Side-chain changes in a nanobody against a tail terminator protein

Target, the tail terminator: MSSTLIVYPYTPLLARDHLRQHLPLFELGEGVTVSTKPLPGADEERPLPYVRVSSDGGTRTAGLAATDELRLNIWHTDEGLAAELANLVEAIILAGPWPSGIRSITPRARPASPIPDPDTGDPMVVLGVTAAPKPRNL

Starting nanobody: EVQLVESGGGLVQTGDSLRLSCAASGSIISTNAMAWFRQAPGKQRELVARVNSRGKANYADFAKVRFTISRDTAKQTVYLQMSSLRPEDTAVYYCAVGQGRTLYWGQGTQVTVSS

Predicted starting complex, target first:
Amino acid sequence: MSSTLIVYPYTPLLARDHLRQHLPLFELGEGVTVSTKPLPGADEERPLPYVRVSSDGGTRTAGLAATDELRLNIWHTDEGLAAELANLVEAIILAGPWPSGIRSITPRARPASPIPDPDTGDPMVVLGVTAAPKPRNL
Amino acid sequence: EVQLVESGGGLVQTGDSLRLSCAASGSIISTNAMAWFRQAPGKQRELVARVNSRGKANYADFAKVRFTISRDTAKQTVYLQMSSLRPEDTAVYYCAVGQGRTLYWGQGTQVTVSS
């Protein structure tokens, strides 16, 4: 009996691409940079508004569905705009239809009030969601 | 409430052209970005093209050479001109618009490209 090898996608990239395709359908989402890379530092020119998708880890427990905990950082030039953009990002990512490789995305942490980024001072919102990745056979 | 109605789909042969239309309610096209998506059987819905409120278009890689998105703000209609159609273009084509926090979709129009 042979074993089937299983690979999970890197879900931050799938979520990034999903946001890139849908945000420009909204005026608030026009011109937003969506990336998995950190916002450039305070001494560099920063492409605001900016959305970062990153991983806070996840679970790969035998007999249970896998999860990926995604972190979304939303930066803008103004505190109110950061909050509104975070609300839009949340609405898009939770509503589906989700990209191939993700079965579903559910809320994990509610958006906090905007805070200044400790490194750059830019207004920022952090929110979290849980993705259910869909594996593929090798 | 936004209403979007697609038309112009049909059965065509490889190499044919089709023009899809999306009629939008009110003045939505003048103030919002509009997009075409497609969904083939068993596949996820994917972006084909979008045009922003100022008329600037953006295309998926597969569509960049063969497809053109355009709009007529007087008629409140967005078009997708498809040329050199291939069997892999077979899908339901949807137009979409974002307004507020809501993404609105039309009912879709079927495009079928035979070999």

The target site centered on a helical stretch carrying Q21, H22, P24 and L25, followed by F26 and the acidic E27 and E30. Helical residues E84, N87, L88 and A91 and loop residues P99 and S100 completed it. Numbering is sequential along each chain and follows no antibody scheme. All structures and binding effects here, however plausible, were computed rather than measured. Each mutant was made from, and compared with, the best design so far, called the parent sequence.

1. The first mutant carried L103M in CDR3. The starting nanobody had no reliable placement on the target, so the leucine had no assignable partners. Per the model, the change probably left recognition of the target about the same. The placement stayed uncertain with methionine, and leucine was kept.

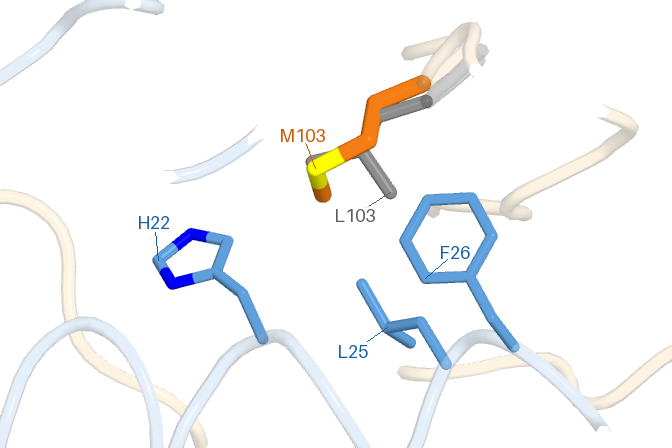
L103M beside target H22, L25 and F26, with the old side chain gray, the new one orange and target residues blue. The close-ups each come from a single predicted structure, whose polar contacts are dashed; some don't hold up in repeat predictions, and the text doesn't count them.

2. N52Y put an aromatic ring in place of a small CDR2 amide whose contacts were likewise unknown. Modeling suggested that the binder lost affinity, and asparagine stayed. No dependable complex emerged to explain the loss, though the ring may have been too bulky.

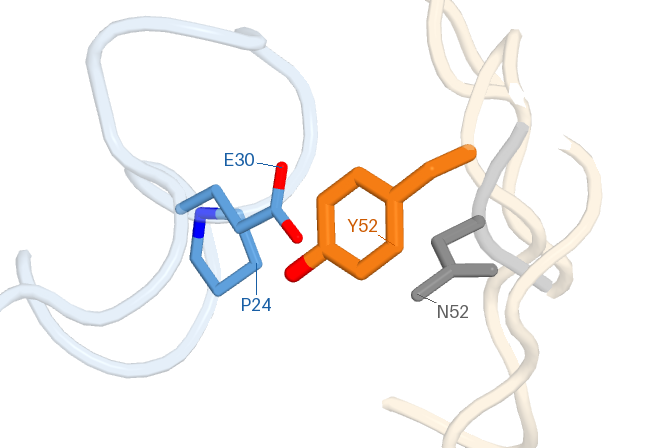
N52Y with target P24 and E30.

3. G98Y added a large side chain to a CDR3 glycine, again without known partners. Predicted binding went down against the parent sequence, and glycine was retained. The mutant could not be placed reliably either; perhaps the loop needed glycine's small size or backbone freedom.

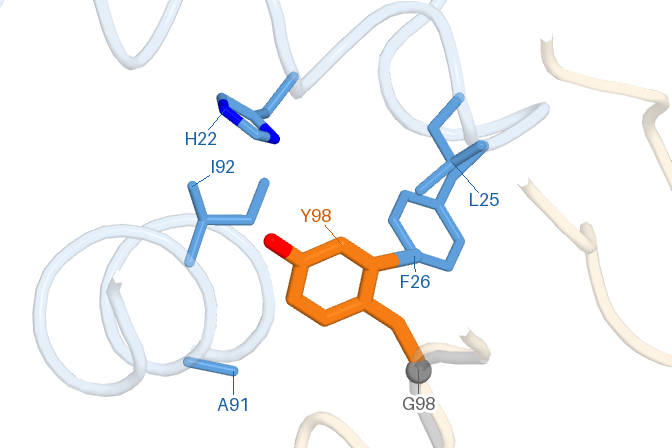
G98Y, with the old binder laid onto the new pose, beside target H22, L25, F26, A91 and I92.

4. R101Y exchanged a flexible, charged CDR3 residue, its contacts undefined, for an aromatic one. The computed affinity rose, and this mutant became the parent sequence. The complex now had a credible geometry, with Y101 lying against target N87 and L88. A broad ring probably suited that uncharged patch of helix better than arginine had.

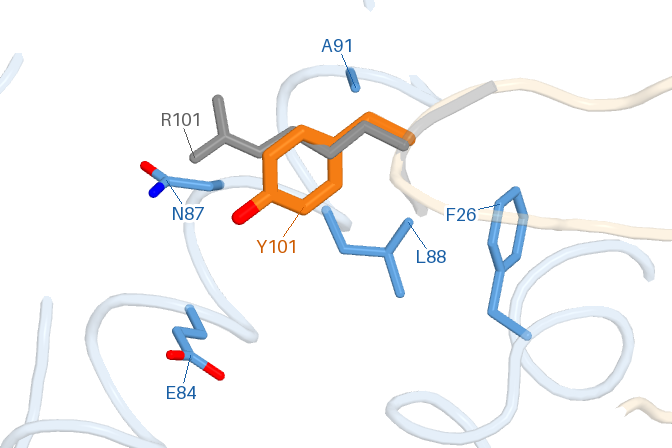
R101Y with target F26, E84, N87, L88 and A91.

5. Y101V replaced the ring resting on target N87 and L88 with a short, branched side chain. With valine in place, the target was predicted to be engaged less well, so tyrosine stayed. The binder's placement became uncertain again, suggesting that hydrophobicity without the ring's reach and surface was insufficient.

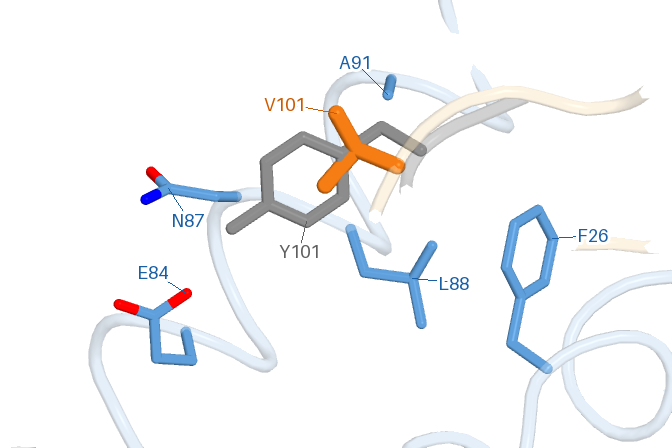
Y101V with target F26, E84, N87, L88 and A91.

6. G98P and Q99L came together in CDR3. G98 had made a main-chain hydrogen bond to the backbone of target L25, while Q99 only grazed target F26. The model suggested that the pair greatly loosened binding, and both were discarded. No well-defined complex remained. Proline restricts the backbone and lacks an amide hydrogen, so it may have broken the pairing, but its effect could not be separated from the leucine's.

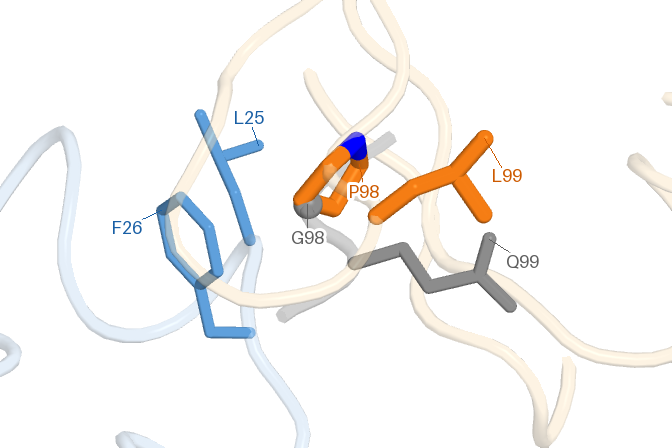
G98P and Q99L with target L25 and F26.

7. G98M and Y101E altered both the glycine bonded to target L25 and the tyrosine on target N87 and L88. Per the model, they probably impaired recognition severely, and neither was kept. The binder again lacked a settled position. Methionine may have crowded the backbone pairing, and glutamate may have been repelled by target E84; either or both could have been responsible.

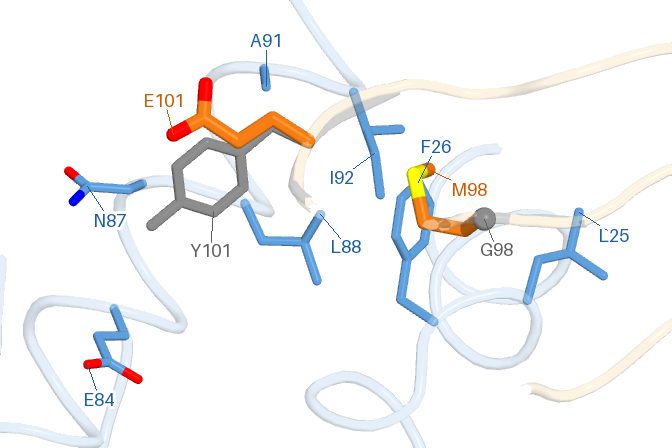
Y101E and G98M, laid onto the earlier design's pose, with target L25, F26, E84, N87, L88, A91 and I92.

8. Q99R introduced a positive charge where glutamine had just brushed target F26. Modeling suggested that the binder roughly retained its affinity, and the parent sequence stood. Arginine made the same marginal contact, apparently finding no use for its charge. Binder L103 lost its contact with target H22 at no evident net cost.

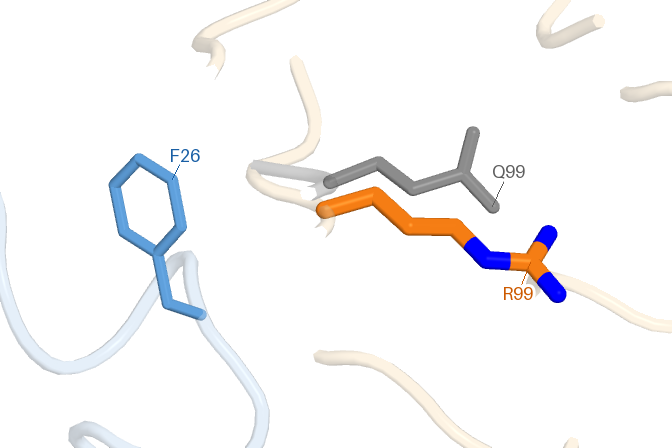
Q99R with target F26.

9. G100D placed a carboxylate on a CDR3 glycine that had lightly touched target F26 and L88. Predicted binding was essentially flat, so glycine remained. Aspartate found no lasting partner, suggesting that this position contributed little directly.

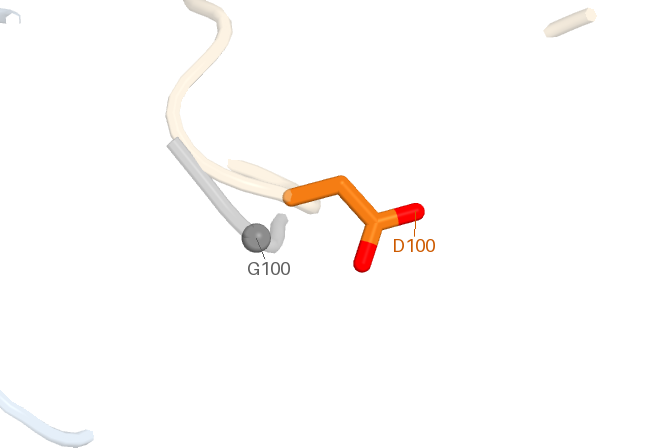
G100D, with no target residue close enough to be drawn.

10. L103I moved the branch point of a side chain nestled against target H22, L25 and F26. The computed affinity rose sharply, and the change was carried forward. Isoleucine touched the same residues, but contacts appeared elsewhere: the binder's A33 backbone hydrogen-bonded to target E27, framework F37 met target H22, and framework Q44 bonded to the backbone of target S100. The more rigid, beta-branched side chain may have seated the whole binding face better.

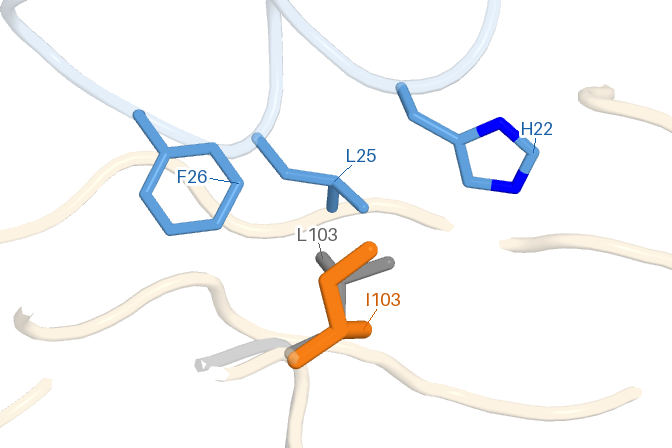
L103I with target H22, L25 and F26.

11. T102L enlarged a CDR3 residue that had scarcely reached target F26. The modeled target was engaged about as well as by the parent sequence, which was kept. Leucine remained just as peripheral. Binder R50 gained packing and a salt bridge with target E30, without a clear overall benefit.

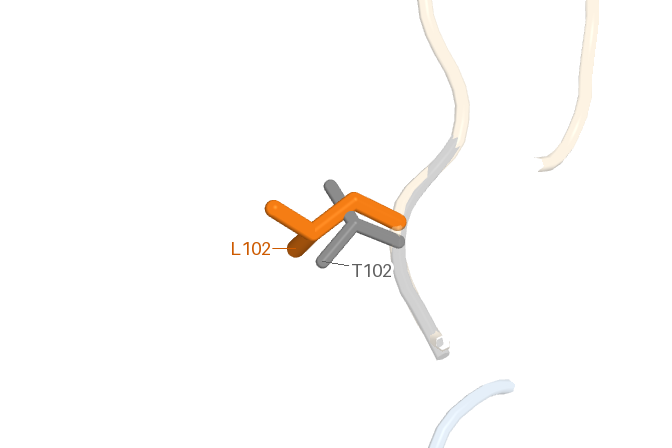
T102L, with no target residue near enough to be shown.

12. I103V trimmed one carbon from the side chain contacting target H22, L25 and F26. The modeled complex suggested much looser binding, and isoleucine stayed. Valine held L25 and F26 but no longer reached H22, and hydrogen bonds from binder A33, Q44 and N52 to target E27, S100 and E30, respectively, disappeared. Beta-branching alone therefore seemed insufficient. Since mutant 8 had shed the H22 contact harmlessly, the wider loosening probably mattered here.

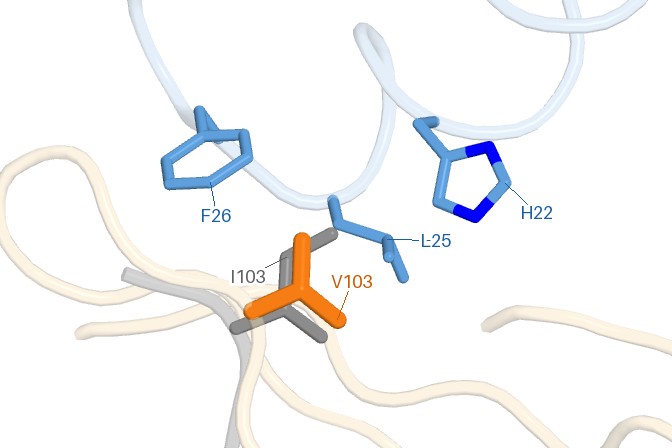
I103V with target H22, L25 and F26.

13. N52F removed a CDR2 amide that had lain against target E30 and hydrogen-bonded to it. Per the model, this probably weakened recognition greatly, and asparagine was retained. Phenylalanine contacted target P24 and E30 but could not replace the hydrogen bond. Together with N52Y, this suggested that a small polar group suited the carboxylate better than a ring did.

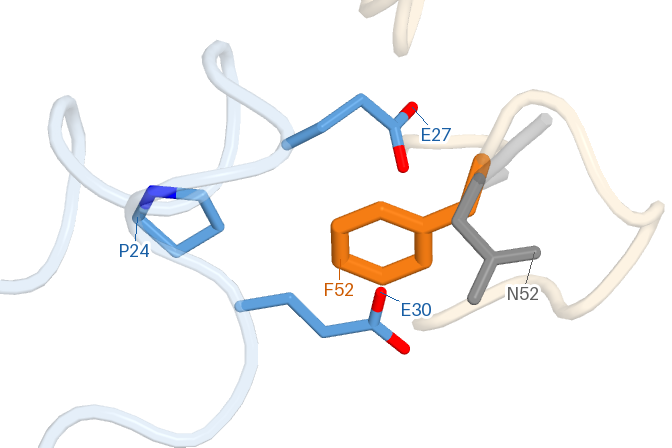
N52F with target P24, E27 and E30.

14. A33T in CDR1 was combined with I103Q. A33 had touched target L25 and bonded through its backbone to target E27, while I103 had rested on target H22, L25 and F26. Modeling suggested that the binder gained affinity, and both changes entered the parent sequence. T33 kept alanine's contacts and added packing on F26 and another hydrogen bond to E27. Q103 preserved isoleucine's contacts and hydrogen-bonded to H22. Binder L47 and R50 gained contacts with target P24, and R50 with target E30, although binder F37 left H22. Both new side chains plausibly helped by combining packing with polar bonding, but neither was tested alone.

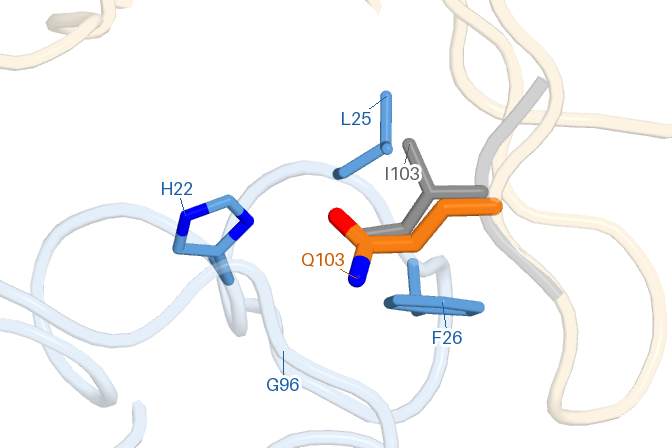
I103Q with target H22, L25, F26 and G96.

15. V97L lengthened a CDR3 side chain that had only skimmed target L25. Predicted binding went down, so valine stayed. Leucine touched L25 no more firmly. Binder N52, K56 and Q103 gained contacts with target E27, E30 and the G96 backbone, respectively, but T33 lost its packing on target F26 and its hydrogen bonds to E27. The larger residue may have shifted the loops at CDR1's expense.

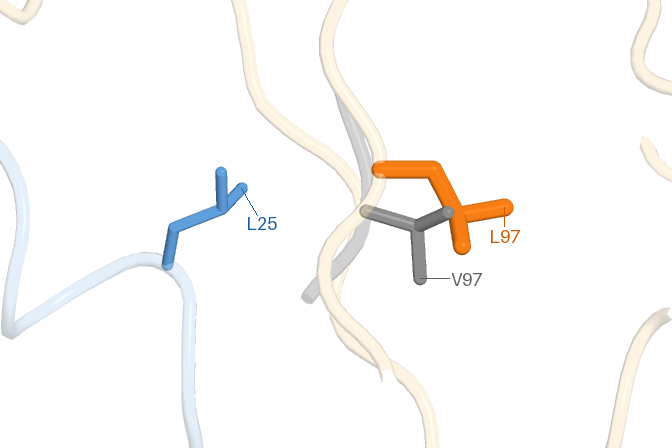
V97L with target L25.

16. A57T in CDR2 was paired with Q99R. A57 had made no persistent target contact, and Q99 only a glancing one with target F26. The computed affinity fell, and neither change was adopted. T57 and R99 stayed equally peripheral, yet binder T33 lost its F26 packing and backbone bond to target E27, and binder R50 lost its bond to the backbone of target P24. The effect appeared indirect. Q99R had been neutral in an earlier parent sequence, which did not establish A57T as the cause here.

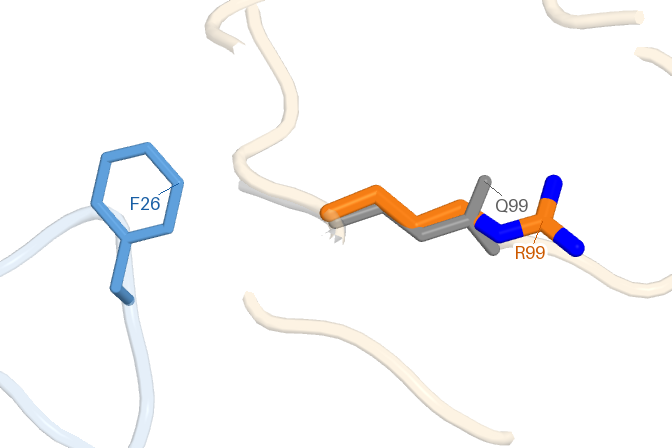
Q99R with target F26.

The best design was mutant 14, carrying A33T, R101Y and L103Q relative to the start. It was predicted to bind far better than the starting nanobody, with a confidently modeled interface.

Final sequence: EVQLVESGGGLVQTGDSLRLSCAASGSIISTNTMAWFRQAPGKQRELVARVNSRGKANYADFAKVRFTISRDTAKQTVYLQMSSLRPEDTAVYYCAVGQGYTQYWGQGTQVTVSS

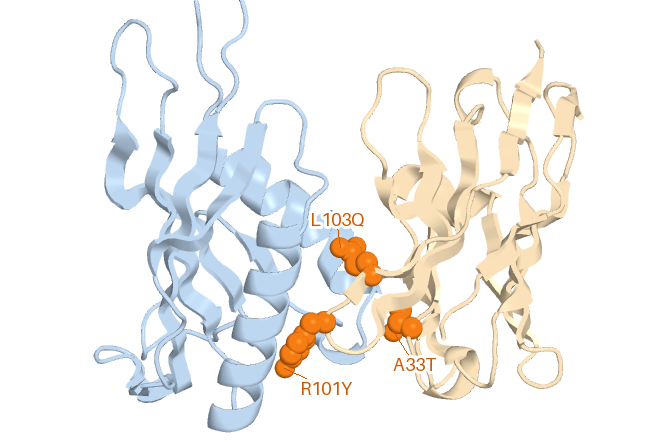
The whole final complex, with the target pale blue, the binder pale orange and side chains that differ from the start as orange spheres.

The predictions favored a binder that surrounded target H22, L25 and F26. At binder position 103, that meant enough length to span the patch: isoleucine served well, as did glutamine alongside T33, which also hydrogen-bonded to target E27. They favored glycine at 98 for backbone pairing with target L25, and tyrosine at 101 against target N87 and L88.

The acidic edge called for polar and basic CDR2 residues, with S53 bonding to target E27, N52 to target E30, and R50, R54 and K56 forming salt bridges with E30. The framework also took part: F37, L47 and W105 met the target's Q21 to L25 stretch, and Q44 reached target P99 and S100.

The predictions argued against aromatic rings at binder position 52, replacing G98, valine at 101 or 103, and leucine at 97. Single changes at the peripheral positions 99, 100 and 102 offered little, and mutants that pulled residue 33 away from its bonding with target E27 were consistently predicted to bind less well.